# Reading the interface between a minibinder and a Burkholderia regulator

The target is a Cro/CI family transcriptional regulator from Burkholderia, or possibly one domain of it. Its binding site spans helices and loops, mixing exposed backbone with aromatic, aliphatic and charged side chains.

Target sequence: MEKLKVFLNSLTTAKQREFAQRVGTSVNYLRKAICRKQQLGAGFCIAIERESGGAVRCEDLQPSVDWAFLRTGPARGTQPALLAEGRR

The binder has 73 residues and meets this site with two helices.

Starting design: SPEAELQRKKARVEKLKNQLLGMQQGPIDEVKADLAASSDGEDKKELRRIIKNWKRFLEEIKAAFAAIQAALN

Predicted structure:
């Protein structure tokens, strides 16, 4: 969560809103989640990684999840629908 | 054995699916509680949008794992 806080604080107010919208949330809710140190939903973690250009990774947000297994593709041809939005 | 490796992979996939679904549902429930507690119309509108997006993430997780599990069979 600290990496997400630092990343968000590095953006202008307008860029923070654009980022939050692309992730599917709001700046206010991002701040609330950071403040409460909430566990983020898996789709939220994936969207944050994608929209931050990898500056914040899923492992940074939820280290208890086996992201490595998901990134390598549990079955051939299924890597990584969840982690590579817009790719085949 | 190859069969034992396949069964271990299937178990890892099932465990990961259940973990991700549980992770997604908890935050949805929390935002629903925030919506119920809100008295501000603009705040409520924003929270409803967030809930809709996060429910869509839940369905995307289910669909992705259904495809992965089918591919292992």
């Amino acid at each position: 969560m600290e990496k997400l806080k630092v990343f968000l604080n590095s953006l202008t107010t307008a860029k923070q809103r654009e980022f939050a919208q692309r992730v599917g949330t709001s700046v206010n809710y991002l701040r609330k989640a950071i403040c409460r140190k909430q566990q983020l939903g898996a789709g939220f973690c994936i969207a944050i990684e994608r929209e931050s250009g990898g500056a914040v990774r899923c492992e940074d947000l939820q280290p208890s999840v086996d992201w490595a297994f998901l990134r390598t593709g549990p079955a051939r041809g299924t890597q990584p629908a969840l982690l590579a939005e817009g790719r085949r | 054995s190859p069969e034992a490796e396949l069964q271990r992979k299937k178990a890892r996939v099932e465990k990961l699916k259940n973990q991700l679904l549980g992770m997604q549902q908890g935050p949805i429930d929390e935002v629903k509680a925030d919506l119920a507690a809100s008295s501000d119309g603009e705040d409520k509108k924003e929270l409803r949008r967030i809930i809709k997006n996060w429910k869509r993430f839940l369905e995307e997780i289910k669909a992705a794992f259904a495809a992965i599990q089918a591919a292992l069979n």

None of these binders has been made or tested; structures and outcomes alike are computed. Each trial mutates the template, the best design so far. Target residues are marked as such, and all others belong to the binder.

## Both ends of the interface

Trial 1. Is this binder predicted to improve with E30Q and L72F?

Result: It appears so, and both mutations enter the template. On helix 1, Gln30 gives up glutamate's salt bridge to target Arg36 and hydrogen bond to target Gln38, but still touches both. On helix 2, Phe72 rests against target Pro74 and Ala75, where leucine only grazes the proline. The added nonpolar contact may help, though neither mutation is isolated.

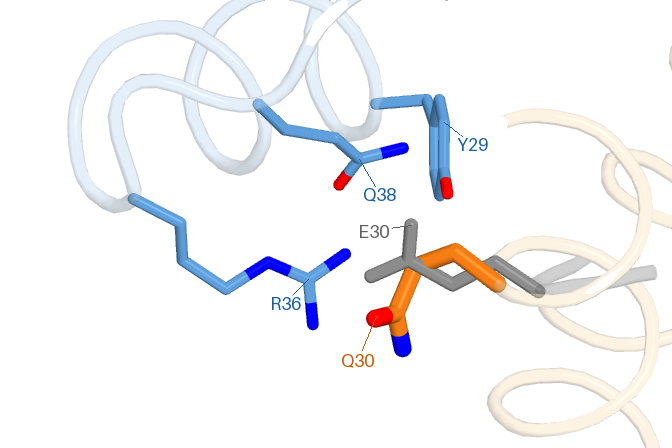
E30Q beside target Tyr29, Arg36 and Gln38, with the old side chain gray, the new one orange and target residues blue. Here and below, any dashes link polar atoms that lie close in one sampled model; the text counts only contacts that most of the models share.

Trial 2. Is predicted binding preserved in the E46M variant?

Result: No, it's reduced. Glu46 on helix 2 hydrogen-bonds to target Ser26, whereas methionine only leans against target Thr25 and Ser26. Gln24 and Arg49 also lose bonds to the target backbone. This loop seems to prefer a polar partner here.

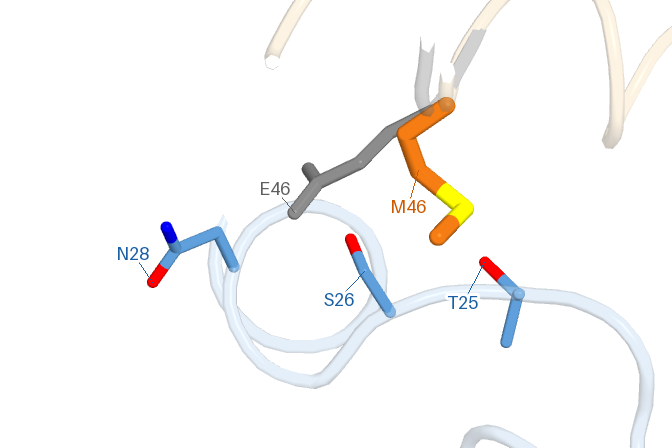
E46M beside target Thr25, Ser26 and Asn28.

Trial 3. Do R12W, R49W and I68L make a better, worse or equivalent binder?

Result: A worse binder, as modelled. Trp12 on helix 1 keeps contact with target Phe69 but cannot reproduce arginine's salt bridge to target Asp66. On helix 2, Trp49 trades hydrogen bonds to target Gln21 and Thr25 for simple contact, and Leu68 draws back from target Pro74. Any of these losses could contribute.

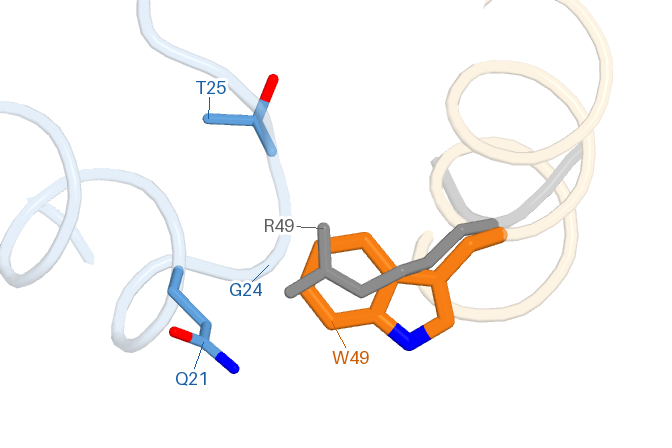
R49W beside target Gln21, Gly24 and Thr25.

## Target Gly41 to Phe44 and its surroundings

Trial 4. Does P27Q raise, lower or preserve predicted binding?

Result: It raises it, and Gln27 joins the template. Pro27 on helix 1 simply lies against target Gln39, Leu40 and Gly41. Glutamine hydrogen-bonds to target Gln38 and the backbone of target Gly41, and reaches target Phe44. Gln24 and Trp54 gain backbone bonds too, so removing proline may let the helices settle better.

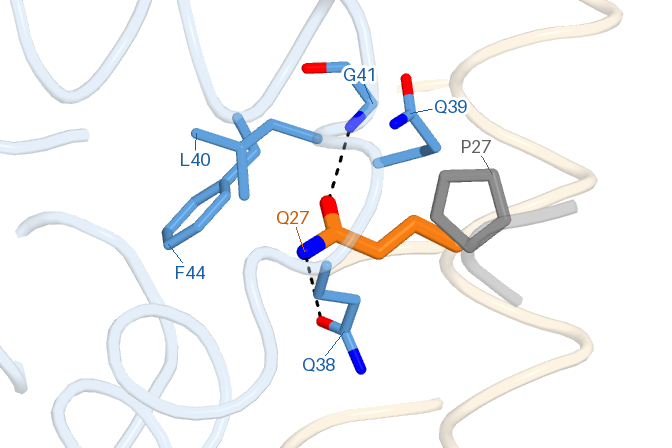
P27Q beside target Gln38, Gly41 and Phe44.

Trial 5. Is the binder improved by Q24L, I61V and F72H?

Result: It appears not; predicted binding worsens greatly, and no reliable bound structure emerges. In the template, Gln24 on helix 1 hydrogen-bonds to the backbone of target Ala42, Gly43 and Phe44, which leucine's side chain cannot do. That is a plausible cause, but helix 2 also changes, at Ile61 near target Ala42 and at Phe72 against target Pro74.

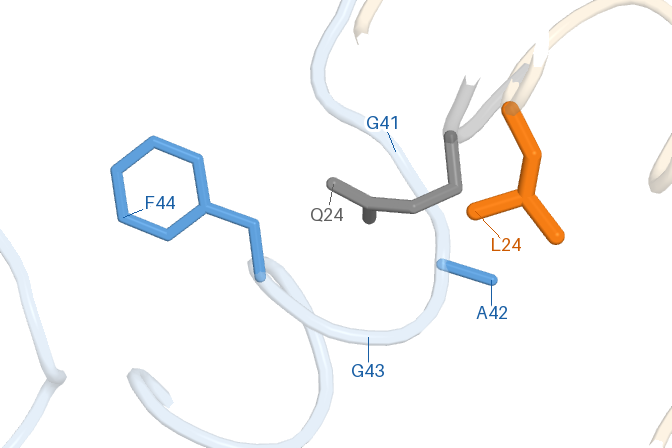
Q24L beside target Gly41 through Phe44.

Trial 6. Does predicted binding hold up with L47G, N53S and I68K, all on helix 2?

Result: No, it's sharply reduced. Ser53 retains asparagine's bond to the backbone of target Gly24, but Gly47 loses target Tyr29 and Lys68 loses target Pro80. The missing nonpolar contacts probably matter, and glycine may also loosen the helix.

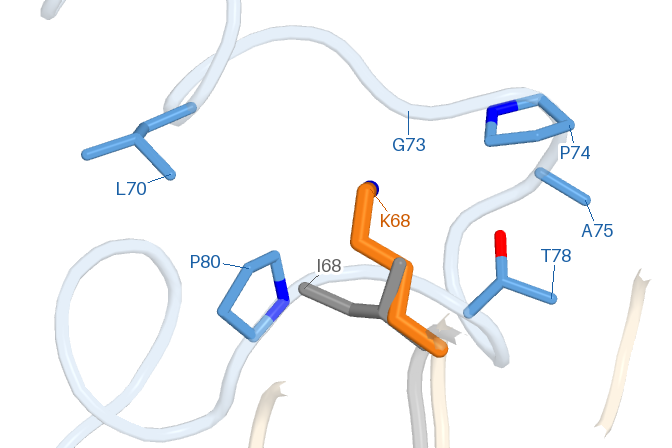
I68K beside target Leu70, Pro74 and Pro80.

Trial 7. How does the K9D, Q24N, L47I variant compare: better, worse or equivalent?

Result: Far worse, by prediction. Asp9 on helix 1 gains contact with target Pro74, while Ile47 loses target Tyr29. The shorter Asn24 still bonds to the backbone of target Ala42 and Gly43, but misses target Phe44 and Gly41. Reach and shape may matter even when the chemistry is conserved.

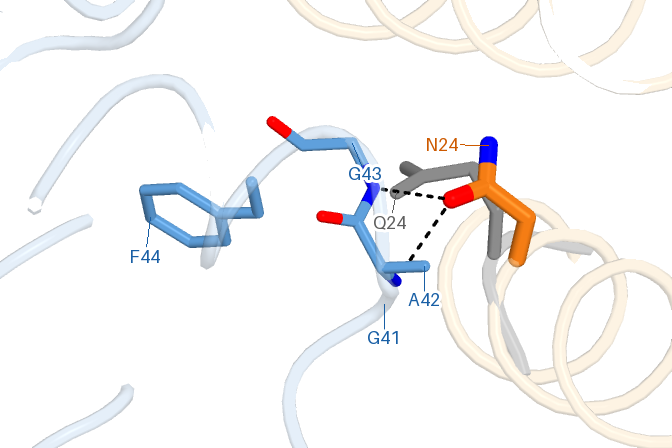
Q24N beside target Gly41 through Phe44.

Trial 8. Do Q24I, Q30Y and I50V raise, lower or preserve predicted binding?

Result: They lower it greatly, and the binder cannot be placed with confidence. Ile24 lacks the amide that bonds to the target backbone. Tyr30 adds bulk where glutamine meets target Gln38, and Val50 shortens a helix 2 side chain that touches target Thr25 and Tyr29. Their shares of the loss are unknown.

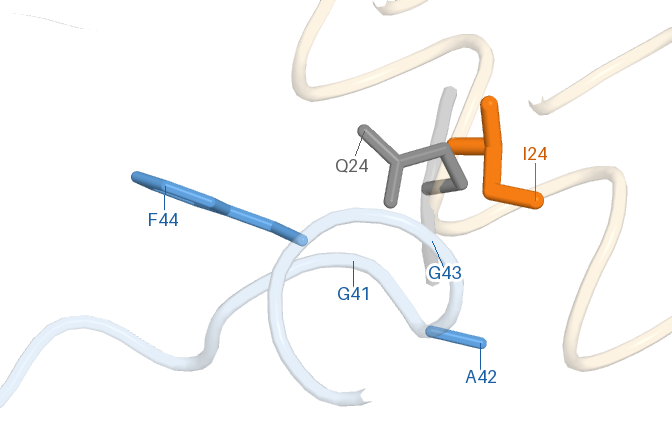
Q24I beside target Gly41 through Phe44.

Trial 9. Do Q24R and W54F improve the binder?

Result: It appears not; predicted binding is far worse, with no dependable pose. Arginine is longer than Gln24 and charged, so it may fit the target backbone poorly. On helix 2, phenylalanine lacks the ring NH through which Trp54 can bond to the backbone of target Val23 and Gly24.

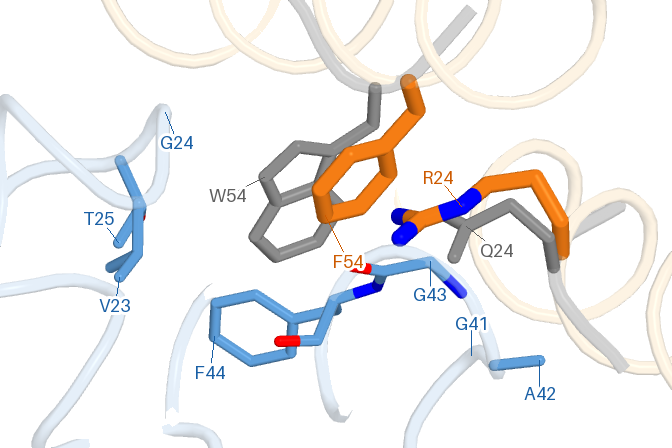
W54F and Q24R, laid onto the template's pose, beside target Val23 through Thr25 and Gly41 through Phe44.

## Target Gln62 to Leu70 and the aromatic side chains

Trial 10. Is predicted binding preserved with M23R and D34E on helix 1?

Result: No, it's greatly reduced. Arg23 gains hydrogen bonds to target Gln62 and Ser64 but loses methionine's contact with target Ala42. Glu34 adds a salt bridge to target Lys32 but leaves target Tyr29, as does Leu47. The new polar links apparently do not repay the lost fit.

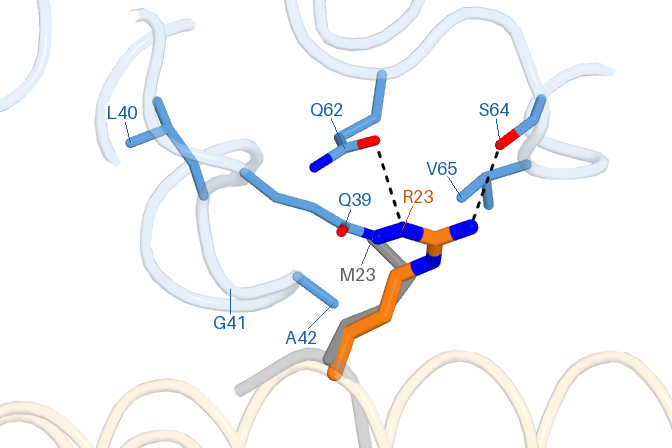
M23R beside target Ala42, Gln62, Ser64 and Val65.

Trial 11. Is the binder better, worse or equivalent with L16I, W54L and F57M?

Result: Better, as modelled, and the template takes all three. Ile16 on helix 1 keeps target Leu70 and adds target Phe69, while nearby Gln19 gains hydrogen bonds to target Ser64. On helix 2, Leu54 and Met57 still meet target Phe44, although tryptophan's backbone bonds vanish. The slimmer side chains may let the binder reseat, but no single mutation can be credited.

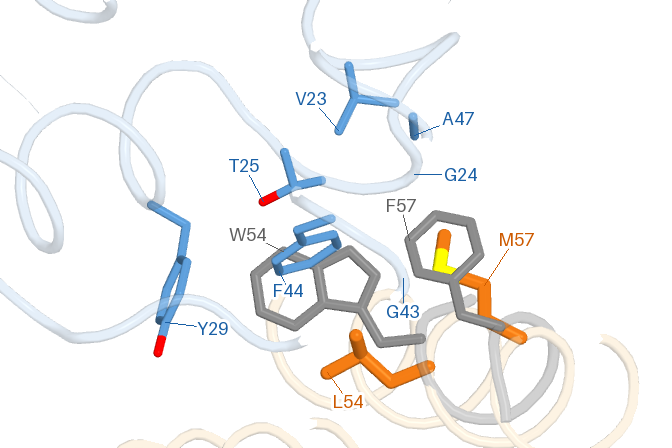
W54L and F57M beside target Gly24, Tyr29, Gly43 and Phe44.

Trial 12. Does Q19T raise, lower or preserve predicted binding?

Result: It preserves it, and the template keeps Gln19. Threonine loses the hydrogen bonds to target Ser64 and only brushes target Val65. Those bonds seem dispensable, perhaps because water can replace them.

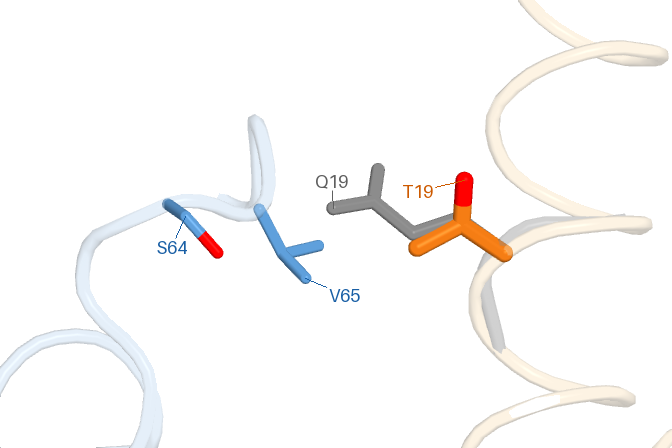
Q19T beside target Ser64 and Val65.

Trial 13. Is the binder improved by Q19S, M23F and Q27I?

Result: It appears not; predicted binding falls steeply. Ser19 loses target Ser64, and Ile27 cannot hydrogen-bond to target Tyr29 or Gly41. Phe23 touches target Gln39 and Val65 but abandons target Gly41, Ala42 and Gln62, suggesting that a rigid ring follows this surface less well than flexible methionine.

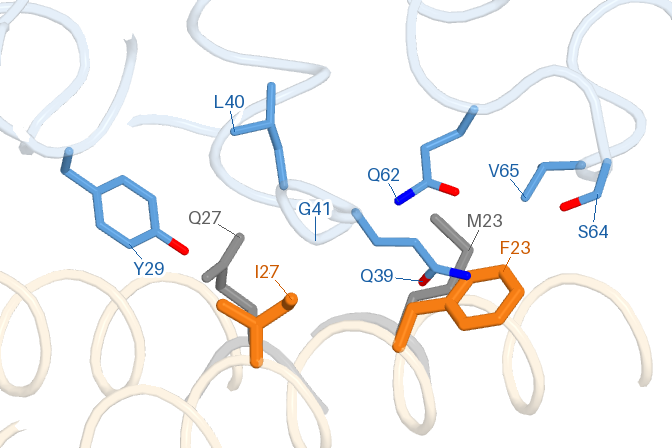
Q27I and M23F beside target Tyr29, Gln39, Gly41 and Val65.

Trial 14. Is predicted binding preserved with V13I, L20F and L54F?

Result: No, it's reduced. All three positions keep their partners, and Phe20 on helix 1 even adds target Leu70. Gln19 loses target Ser64 and Val65, but Q19T tolerates a similar loss. The contacts do not readily explain this outcome; crowding is one possibility.

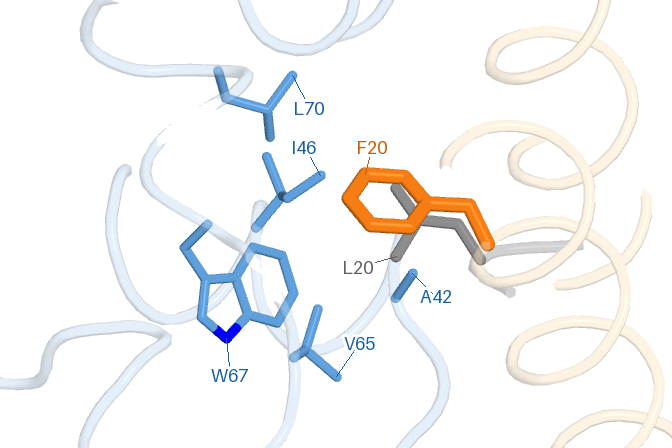
L20F beside target Ala42, Val65, Trp67 and Leu70.

Trial 15. Do Q19F and I50H give a better, worse or equivalent binder?

Result: A far worse one, by prediction. Phe19 lies against target Gln62 and Val65 without bonding to target Ser64. His50 gains a hydrogen bond to target Thr25, but Gln27 and Asp34 lose theirs to target Tyr29. A polar ring may sit badly beside target Tyr29 and Phe44, though Phe19 could also be responsible.

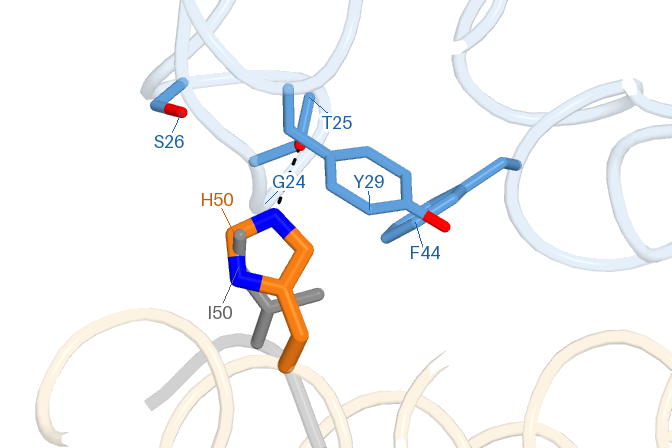
I50H beside target Thr25, Tyr29 and Phe44.

## The target's C-terminal tail and other loops

Trial 16. Do R48E, R49N and F72L raise, lower or preserve predicted binding?

Result: They preserve it, leaving the template unchanged. Position 48 on helix 2 has no lasting target contact either way. Asn49 drops the backbone bond to target Thr25, and Leu72 retains only a glancing touch on target Pro74. Neither Arg49 nor Phe72 looks essential, although opposing effects could cancel.

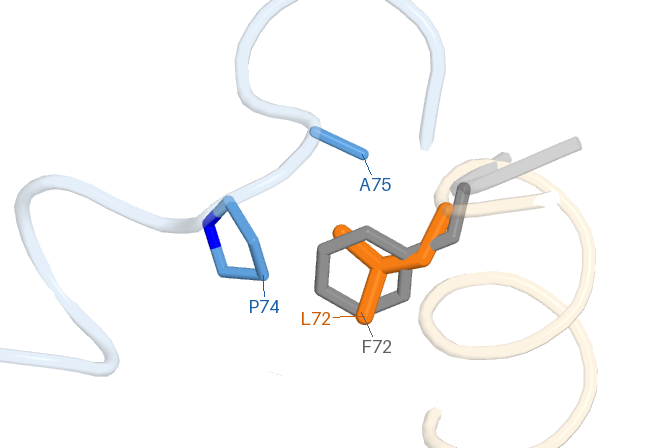
F72L beside target Pro74 and Ala75.

Trial 17. Is the binder improved by A64E?

Result: It appears not; predicted binding hardly changes, and Ala64 stays. On helix 2, glutamate keeps alanine's contact with target Leu82, reaches target Pro80 and bonds to the backbone of target Ala81. Meanwhile Phe65 loses target Leu82, possibly offsetting the gain.

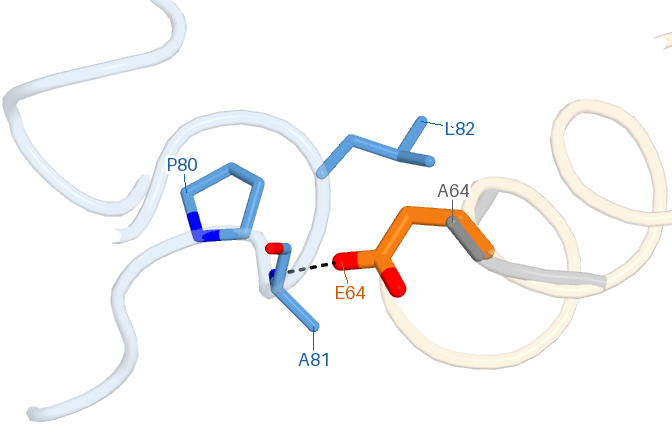
A64E beside target Pro80, Ala81 and Leu82.

Trial 18. Is predicted binding preserved with Q27I alone?

Result: Yes, essentially, and the template keeps Gln27. Isoleucine exchanges glutamine's hydrogen bonds for contact with target Gln38, Leu40 and Gly41. The benefit of P27Q may therefore lie in removing proline, and the drop in trial 13 probably involves M23F, Q19S or the combination.

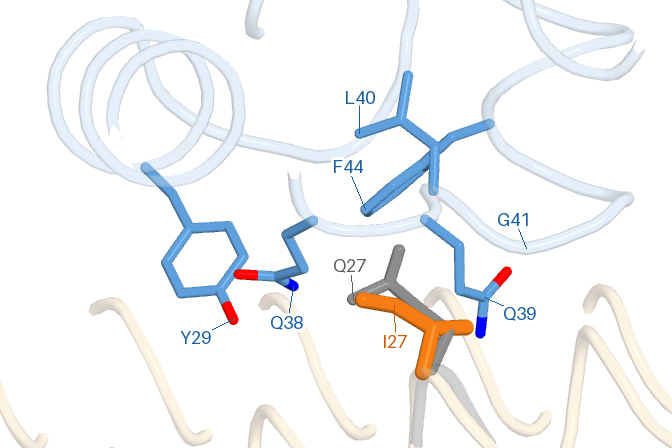
Q27I beside target Tyr29, Gln38, Leu40 and Gly41.

Trial 19. Is the Q30D, N53L, F72M variant better, worse or equivalent?

Result: Worse, as modelled. Asp30 loses touch with target Arg36 despite their opposite charges, and Met72 keeps target Ala75 but not target Pro74. Leu53 reaches target Phe44 while giving up the backbone bond to target Gly24. Glu46 and Ile50 also lose contacts along that loop, suggesting a looser fit.

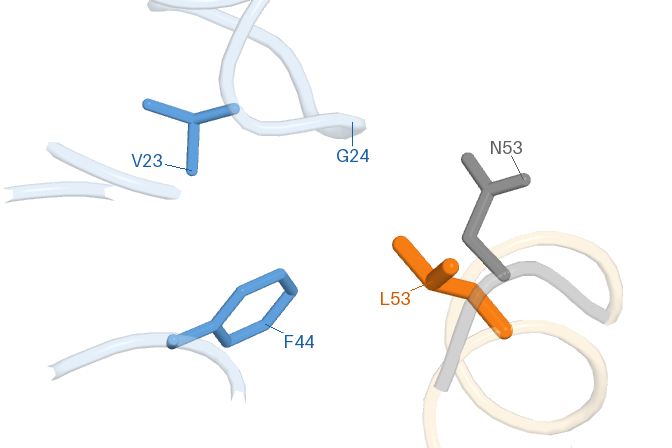
N53L beside target Val23, Gly24 and Phe44.

## The whole interface

The best design carries L16I, P27Q, E30Q, W54L, F57M and L72F. It is predicted to bind far better than the start, with a confidently modelled interface.

Final design: SPEAELQRKKARVEKIKNQLLGMQQGQIDQVKADLAASSDGEDKKELRRIIKNLKRMLEEIKAAFAAIQAAFN

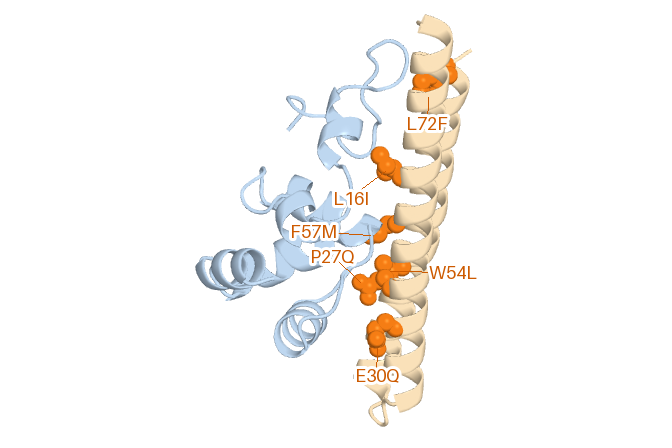
The final complex, with the target pale blue, the binder pale orange and side chains that differ from the start as orange spheres.

What does this target want? The predictions favor Gln24 against the backbone of target Ala42 and Gly43: every variant replacing it fares far worse, though each carries other mutations too. They favor flexible Met23 and Leu20 near target Ala42 and Val65, and Ile16 against target Phe69 and Leu70. On helix 2, they favor medium-sized nonpolar side chains, with Leu47 and Ile50 at target Tyr29, and Leu54 and Met57 at target Phe44.

Among the other polar contacts, Glu46 at target Ser26 has direct support, while Arg12 at target Asp66, Asp34 at target Tyr29 and Arg36, and Asn53 at target Gly24 are supported only by combined mutations. Position 19 tolerates threonine, position 27 isoleucine and position 64 glutamate. The predictions argue against proline at 27 and methionine at 46, and more tentatively against rings at 20, 23 and 50 or giving up the nonpolar contacts of Leu47 and Ile68.